Researcher: The target is holo-[acyl-carrier-protein] synthase from Mycoplasmatota, an enzyme that attaches the phosphopantetheine arm to acyl carrier protein. The starting design is a helical minibinder of 91 residues.

Target sequence: MDDTIKRVFYRQSKSSRRKHMNGLGVDIVRISRFGNLILESKKYRKILSDPETEIFERLTKPERRMEFLAGRFAAKEAIFKALSKTGENFTFPEISVLGDATGALEVTFARETKLRVLVSISHSEENAVAVAVLN

Starting binder sequence: SSSSSFSSFLSSFFSSNGESEKELEELAKTLGELEELGVKYLEAFESKDPKIADYYKKQFQKFLKDNEENIDKLAKISDVEHSAVFKELSS

Predicted structure:
């Protein structure tokens, strides 16, 4: 990695601690746990919002369906944890986590709110991980 | 300072013995590093520099691969935390 890029990352990391978050959540889930949910619309719709369901139902490979569902579950658990001190209680289908034009994940809620939540998702072969921050 | 509810759950899960305490310490360190990388990845999008965002995306993915054993252990512990939610999903 270029030393210039490392120095930029270091400076940005220090700066971000001063713009600190009002909540933090993390969640880790085994992807295989979702194998029994990917074929049952009544079950996966308990996790997914309508826009997310539209994307999910276009996925054809079981592995991709499990990964997507596990990723969104982990994200919504992390979001729920990040919001825990706010008193807000959104259900999983009320939360949408969708990619924007930059590739970042945009979090929106079915009910209007001033809350601003950011989430990141990553996967290994076996696990999905999400980190959420309340601004 | 901030701490996640998973971090608190992890601590209460392992509150009893010496070998569990050593494993708890190792898993807590892994969880803390994971949280930090996840936050750095989110902050990289705020920078609006795609090279920085791509760098942290890859670092997050690499961390999961390089720490797969500990991430797997954390996932199994998280299964216990999720048990009530999954019971609701199955109903």
């Amino acid at each position: 990695m270029d030393d210039t890029i490392k120095r930029v990352f270091y400076r940005q990391s220090k700066s971000s601690r001063r713009k600190h978050m009002n909540g933090l959540g993390v969640d880790i889930v085994r992807i295989s746990r979702f194998g029994n949910l990917i074929l049952e619309s009544k079950k996966y719709r308990k996790i997914l919002s309508d826009p997310e369901t539209e994307i999910f139902e276009r996925l054809t490979k079981p592995e991709r369906r499990m990964e997507f569902l596990a990723g969104r579950f982990a994200a919504k658990e992390a979001i729920f944890k990040a919001l825990s001190k706010t008193g807000e209680n959104f259900t999983f289908p009320e939360i949408s986590v969708l990619g924007d034009a930059t590739g970042a994940l945009e979090v929106t809620f079915a009910r209007e709110t001033k809350l601003r939540v950011l989430v990141s998702i990553s996967h290994s072969e076996e696990n999905a991980v999400a980190v959420a921050v309340l601004n | 300072s901030s701490s996640s509810s998973f971090s608190s759950f992890l601590s209460s899960f392992f509150s009893s013995n010496g070998e569990s305490e050593k494993e708890l310490e190792e898993l807590a360190k892994t969880l803390g590093e994971l949280e930090e990388l996840g936050v750095k990845y989110l902050e990289a999008f705020e920078s609006k520099d795609p090279k920085i965002a791509d760098y942290y995306k890859k670092q997050f993915q690499k961390f999961l691969k390089d720490n797969e054993e500990n991430i797997d252990k954390l996932a199994k512990i998280s299964d216990v935390e999720h048990s009530a939610v999954f019971k609701e999903l199955s109903s």

What is the site like?

Modeller: It spans exposed strands, including target Val26, Ile28 and Leu118 to Val133, and a neighbouring patch around Arg30, Arg33 and Phe73. The target's first helix also meets the binder. All structures and effects on binding here are computed, and none has been tested experimentally.

Researcher: Edited residues are always the binder's, and their partners the target's. The first step edits Tyr41 to His, Ile52 to Val, Tyr55 to Phe and Leu74 to Gln. The old residues touch Ser120, Phe9, Phe9 and Ile28, respectively. What does this do to the predicted strength of the complex?

Modeller: It weakens it. His41 hydrogen-bonds to Ser120 and Gln74 still meets Ile28, but Val52 and Phe55 let go of Phe9. The new bond may not repay the lost nonpolar contact. The starting design remains the baseline.

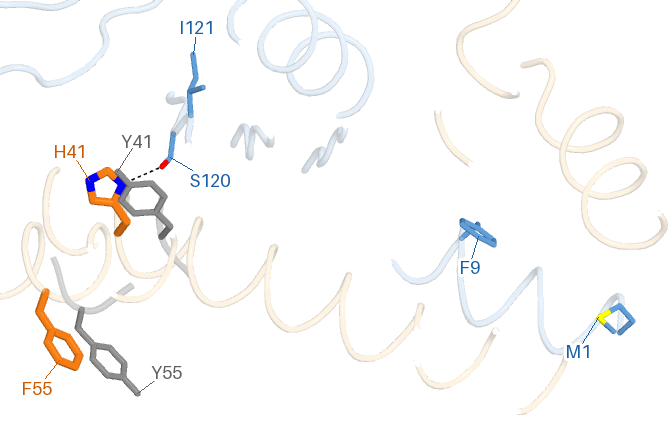
Tyr41 to His and Tyr55 to Phe with target Phe9 and Ser120, showing old side chains in gray, new ones in orange and target residues in blue. Here and below, any dashes link polar atoms that lie close in one sampled model; the text follows the consensus of the predictions, so the two can differ.

Researcher: Next come Ser7 to Phe, Tyr41 to Phe, Phe45 to Ile and Phe86 to Tyr. Ser7 has no steady partner, Tyr41 touches Ser120, Phe45 meets Gly103 and Ala104, and Phe86 lies against Arg33, Phe34 and Phe73. Tell me if predicted binding is compromised.

Modeller: It isn't; it strengthens, and all four edits enter the baseline. Phe7 reaches Val8, Phe9 and Gln12, Phe41 and Tyr86 keep the same partners, and Ile45 only grazes Ala104. Covering the target's first helix with a ring plausibly helps, though no edit is isolated.

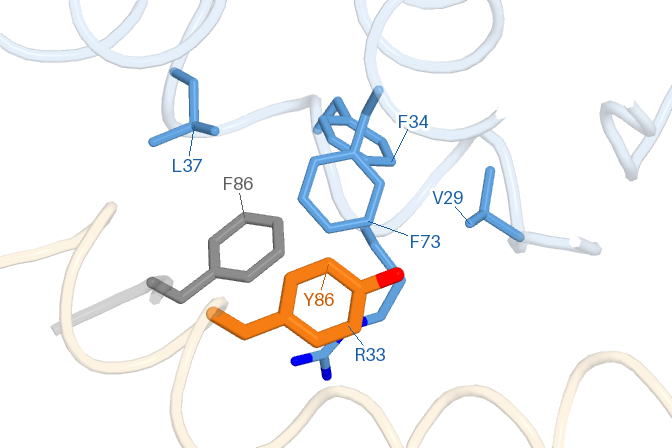
Phe86 to Tyr with target Arg33, Phe34 and Phe73.

Researcher: Take Leu24 to Arg, Phe60 to Met, Ala75 to Val and Ser78 to Asp. Leu24 touches Ile5, Phe60 covers Ser122 and Val129, Ala75 skims Ile28 to Arg30, and Ser78 hydrogen-bonds to Ile28's backbone. Is modelled binding tighter, looser or the same?

Modeller: Looser, so the baseline stays. Val75 settles against Ile28 and Arg30, but Arg24 loses Ile5 and Met60 loses Val129. Asp78 trades the hydrogen bond for a position near Asp27, where like charges probably repel.

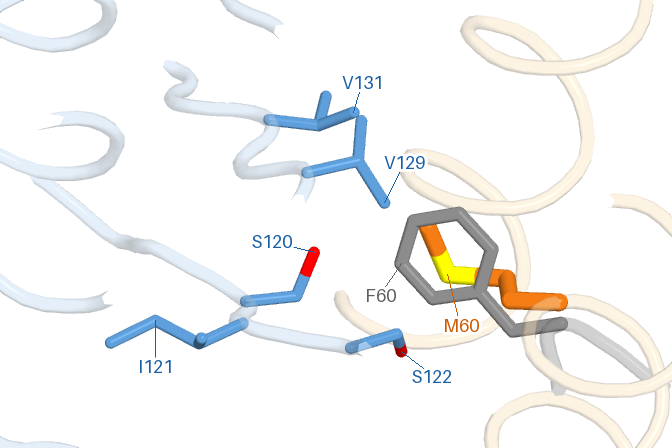
Phe60 to Met with target Ser122 and Val129.

Researcher: Now Phe7 to Leu, Glu35 to Trp, Glu36 to Asp and Leu64 to Tyr. Phe7 touches Val8, Phe9 and Gln12; Glu35 meets Leu24; Glu36 grazes Gln12 and Ser15; Leu64 covers Ser122, His123 and Val129. Is this likely to strengthen binding?

Modeller: No, it is predicted to weaken it greatly, and is dropped. Leu7 touches Ile5 and Phe9, Asp36 stays peripheral, Trp35 adds Phe9, Val131 and Val133, and Tyr64 hydrogen-bonds to Ser122. These contacts don't explain so large a loss.

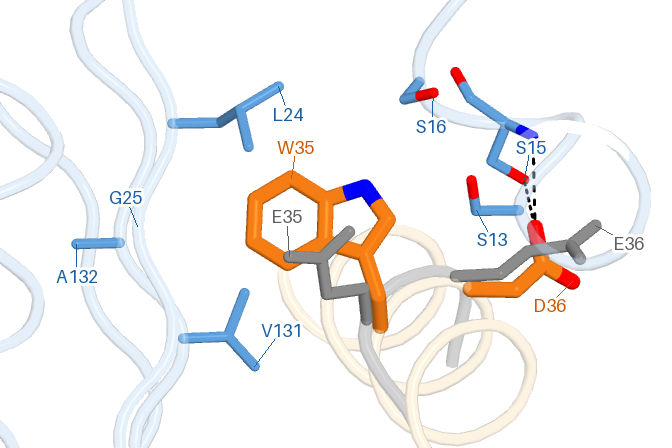
Glu35 to Trp and Glu36 to Asp with target Ser13, Leu24 and Val131.

Researcher: Consider Ser2 to Val and Ser78 to His. Ser2 brushes Gly23 and Leu24, while Ser78 bonds to Ile28's backbone. Is that bad news for predicted binding?

Modeller: Yes, and neither edit is kept. Val2 has no steady partner, and His78 rests on Asp27 and Ile28 without the hydrogen bond. A small hydroxyl probably fits this strand edge better than a ring.

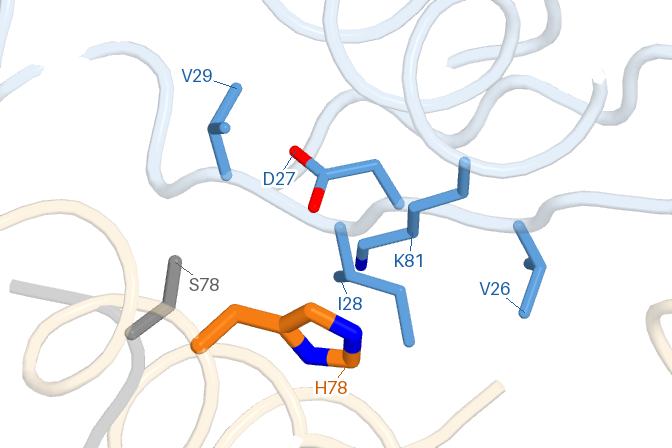
Ser78 to His with target Asp27 and Ile28.

Researcher: What about Ser78 to Tyr with His82 to Glu? Ser78 has its backbone bond, and His82 hydrogen-bonds to Asp27 while touching Phe73 and Glu77. Is the variant worth pursuing?

Modeller: No, it is predicted to bind worse. Tyr78 touches Ile28 without the bond. Glu82 gains a salt bridge to Arg33, but binder Asp79 loses its bridge to Arg30. Glu82 also sits close to Asp27, probably replacing attraction with repulsion.

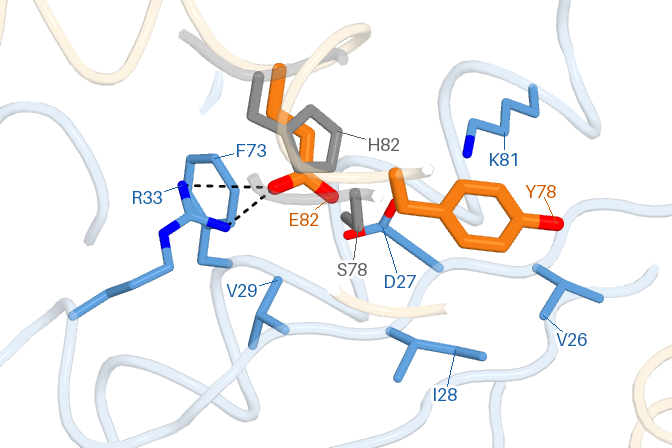
His82 to Glu and Ser78 to Tyr with target Asp27, Ile28 and Arg33.

Researcher: This step edits Ile71 to Val and Tyr86 to Phe. Ile71 touches Asn127, and Tyr86 meets Arg33, Phe34 and Phe73. What happens to the computed strength of the complex?

Modeller: Nothing notable, so the baseline stands. Both replacements keep those partners, suggesting that the extra methyl and the hydroxyl contribute little.

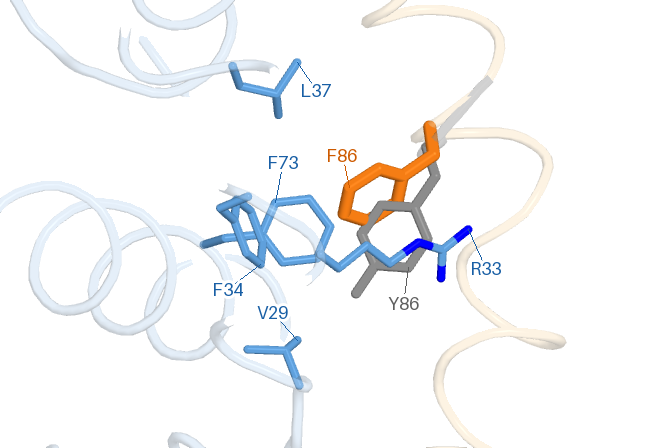
Tyr86 to Phe with target Arg33, Phe34 and Phe73.

Researcher: Then Gly38 to Ser and Leu64 to Ile. Gly38 is in faint contact with Ser120 and Val131, and Leu64 covers Ser122, His123 and Val129. Tell me if modelled binding suffers.

Modeller: It does, and both are discarded. Ser38 meets Val131, but Ile64 keeps only Val129. Since tyrosine at 64 also appears in a weaker design, leucine's particular shape may suit this spot.

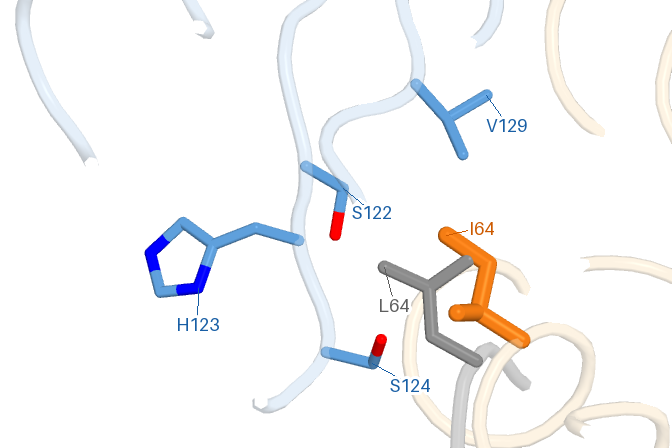
Leu64 to Ile with target Ser122, His123 and Val129.

Researcher: Next are Ala75 to Leu and Ser91 to Pro. Ala75 skims Ile28, Val29, Arg30 and Asn127, and Ser91 has a backbone hydrogen bond to Lys46. What is the predicted verdict: tighter, looser or the same?

Modeller: Looser, leaving the baseline in place. Leu75 presses on all four neighbours, but binder Leu34 loses Ile28 and binder Leu64 loses Ser122. Pro91 gives up the Lys46 bond. That loss, or crowding at 75, could be responsible.

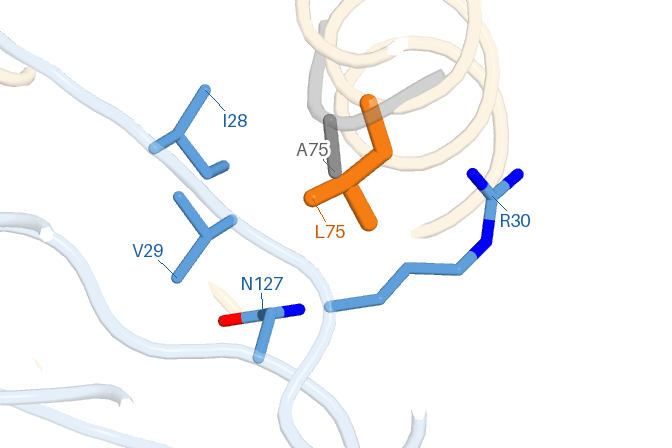
Ala75 to Leu with target Ile28, Val29, Arg30 and Asn127.

Researcher: Take Phe6 to Tyr and Glu33 to Lys. Phe6 rests on Ile28, and Glu33 just reaches Gln12. Is stronger binding likely?

Modeller: No, the prediction is neutral, and neither is adopted. Tyr6 touches Phe9 and Val26 and hydrogen-bonds to Val26's backbone, perhaps compensating for leaving Ile28. Lys33 has no steady partner.

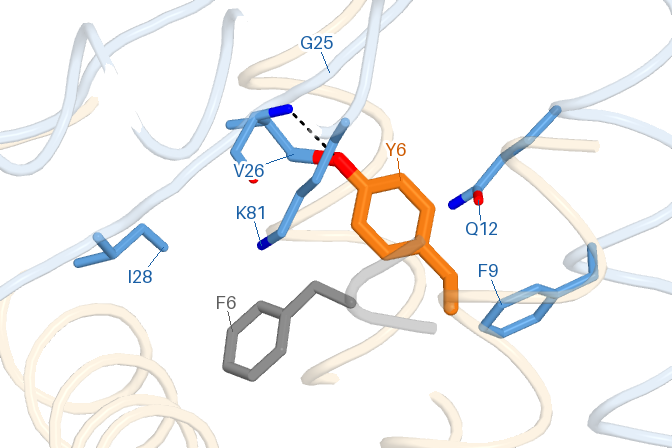
Phe6 to Tyr with target Phe9, Val26 and Ile28.

Researcher: Now Phe6 to Tyr comes with Asp79 to Phe. Phe6 touches Ile28, and Asp79 forms salt bridges with Arg30 and Arg33. Is this bad news for modelled binding?

Modeller: Yes, very bad, and it is rejected. The binder shifts, Tyr6 merely brushes Phe9, and Phe79 lies against Arg33 with both bridges gone. Because Tyr6 is tolerated in the previous step, losing the charge is the likelier cause.

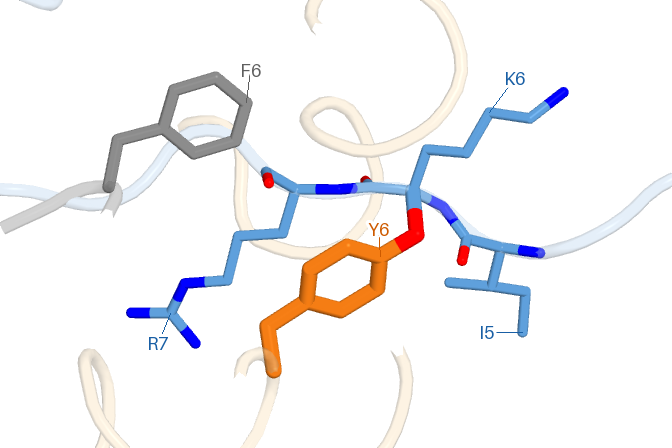
Phe6 to Tyr, with the old binder laid onto the new pose, and target Ile5, Lys6 and Arg7.

Researcher: Consider Glu33 to Ser, Glu35 to Met, Gln61 to Ile and Asp72 to Glu. Glu33 grazes Gln12, Glu35 touches Leu24, Gln61 grazes Ser122, and Asp72 hydrogen-bonds to Asn127. Is this worth pursuing?

Modeller: No, predicted binding is far worse. Ser33 and Ile61 stay marginal, Met35 adds Val26, and Glu72 keeps the Asn127 bond while bridging to Arg30. The contacts offer no explanation, although both designs that replace Glu35 fare very poorly.

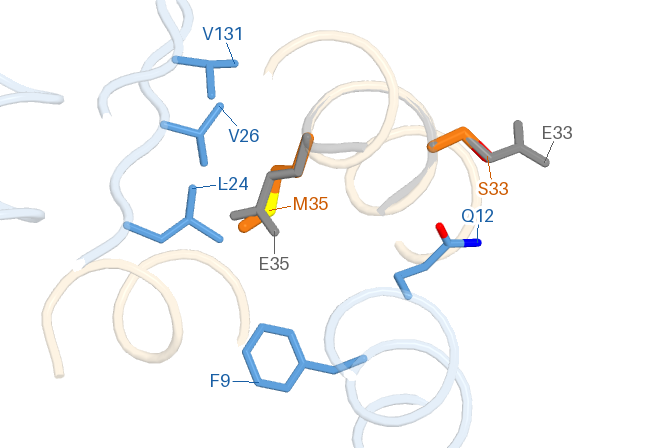
Glu35 to Met and Glu33 to Ser with target Gln12, Leu24 and Val26.

Researcher: This step has Glu43 to Tyr, Phe60 to His, Ser78 to Tyr and Glu88 to Gln. Glu43 lacks a steady partner, Phe60 covers Ser122 and Val129, Ser78 bonds to Ile28, and Glu88 has a backbone bond to Lys46. What does it do to predicted strength?

Modeller: It lowers it, so the baseline holds. The binder moves, Tyr43 meets His20, and Tyr78 and Gln88 lack the old hydrogen bonds. His60 bonds to Ser122 but leaves Val129, perhaps a poor trade beside a nonpolar side chain.

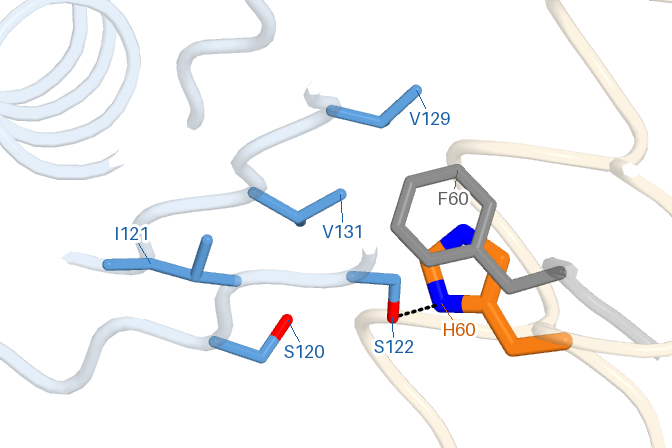
Phe60 to His with target Ser122 and Val129.

Researcher: Then Glu25 to Gln and Tyr86 to Met. Glu25 touches Thr4, and Tyr86 meets Arg33, Phe34 and Phe73. Tell me if computed binding is compromised.

Modeller: No, it is about unchanged, as is the baseline. Both replacements keep those partners. Position 86 seems to need hydrophobic bulk, with or without a ring.

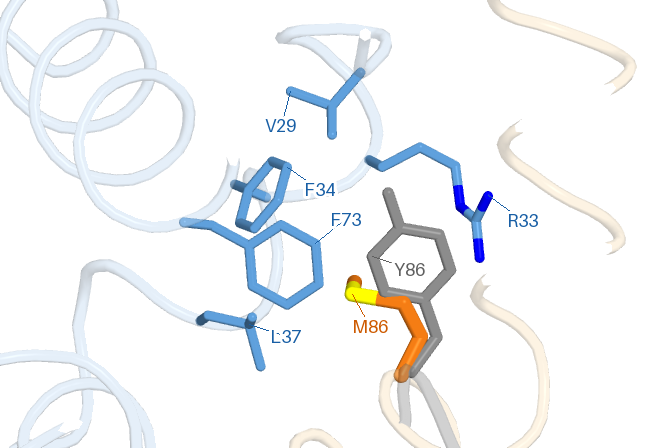
Tyr86 to Met with target Arg33, Phe34 and Phe73.

Researcher: Next, Glu43 to Gln and Asp79 to Asn. Glu43 has no steady contact, and Asp79 bridges Arg30 and Arg33. Is binding predicted to be tighter, looser or the same?

Modeller: Much looser, so both are dropped. Gln43 also lacks a partner, and Asn79 hydrogen-bonds to Arg33 but cannot form salt bridges. Asparagine nearly matches aspartate in shape, which points again to the charge, though Glu43's is removed too.

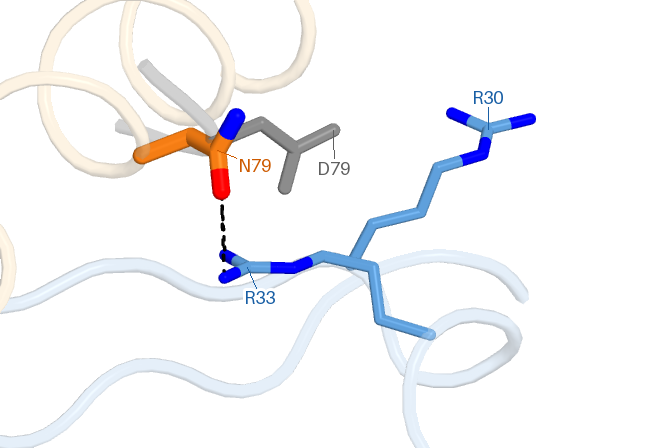
Asp79 to Asn with target Arg30 and Arg33.

Researcher: Take Ser11 to Glu and Phe60 to Trp. Ser11 touches Met1, and Phe60 covers Ser122 and Val129. Is this likely to strengthen binding?

Modeller: Yes, it is predicted to, and both edits join the baseline. Glu11 meets Ile5, while Trp60 spreads over Ser120, Ile121, Ser122, Val129 and Val131. A broad ring probably suits these small strand residues, consistent with the weaker methionine and histidine designs, but Glu11 may share the credit.

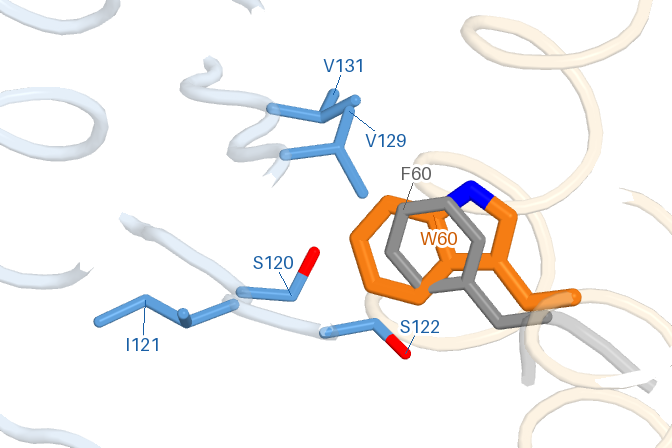
Phe60 to Trp with target Ser120, Ile121, Ser122, Val129 and Val131.

Researcher: Now Phe7 to Leu, Ser78 to Lys, Leu89 to Phe and Ser90 to Lys. Phe7 touches Phe9; Ser78 bonds to Ile28; Leu89 meets Leu37, Lys46, Ile47 and Phe73; Ser90 has a backbone bond to Lys43. Is that bad news for predicted binding?

Modeller: Yes, the loss is large, and none is kept. The binder shifts, Leu7 leaves Phe9, and Phe89 swaps Lys46 for Phe34. Both lysines lose the serines' hydrogen bonds, and Lys78 approaches target Lys81, probably adding repulsion.

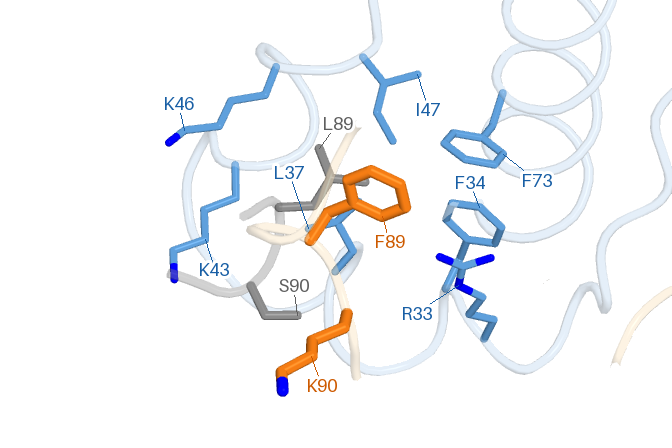
Leu89 to Phe and Ser90 to Lys with target Phe34, Leu37, Lys43 and Phe73.

Researcher: Consider Phe7 to Tyr and Glu25 to Tyr. The old residues touch Phe9 and Thr4, respectively. Is this variant worth pursuing?

Modeller: Not for binding, which is predicted to stay about level. Tyr7 keeps Phe9, and Tyr25 meets Ile5 and Val8. Either ring seems acceptable at 7, and position 25 appears permissive.

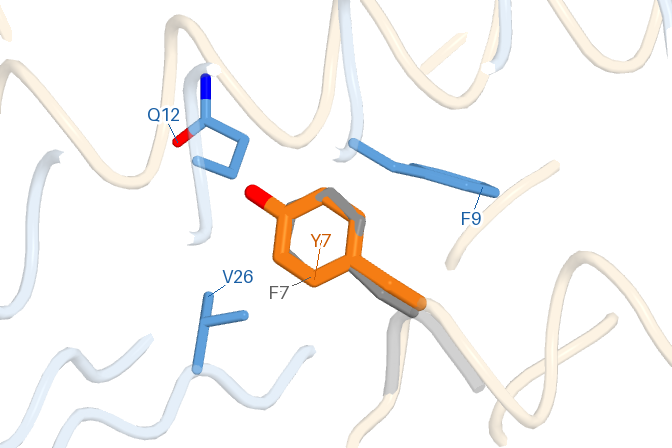
Phe7 to Tyr with target Phe9, Gln12 and Val26.

Researcher: Which design is best overall?

Modeller: The baseline carrying Ser7 to Phe, Ser11 to Glu, Tyr41 to Phe, Phe45 to Ile, Phe60 to Trp and Phe86 to Tyr. It is predicted to bind better than the start, with a confidently modelled interface.

Its sequence: SSSSSFFSFLESFFSSNGESEKELEELAKTLGELEELGVKFLEAIESKDPKIADYYKKQWQKFLKDNEENIDKLAKISDVEHSAVYKELSS

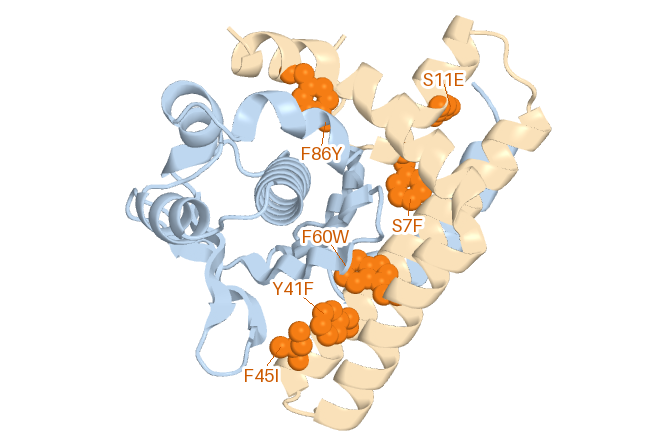
The whole final complex, with the target pale blue, the binder pale orange and side chains that differ from the start as orange spheres.

Researcher: What does this target want from a binder?

Modeller: The predictions favor hydrophobic cover over its strands, with binder Trp60 as a broad ring and Leu42 and Leu64 alongside. They also favor an aromatic at binder position 7 against target Phe9, and hydrophobic side chains at 86 and 89 around target Phe73.

The polar preferences look stricter. Binder Asp79 supplies a negative charge to target Arg30 and Arg33, Ser78 offers a small hydroxyl to target Ile28's backbone, and His82 bonds to target Asp27.

Most of this is inferred from combined edits, but the predictions argue against neutralizing binder Asp79, replacing Ser78 or Glu35, shrinking the rings at 7 and 60, or placing acids beside target Asp27. Extra contacts alone do not reliably improve predicted binding.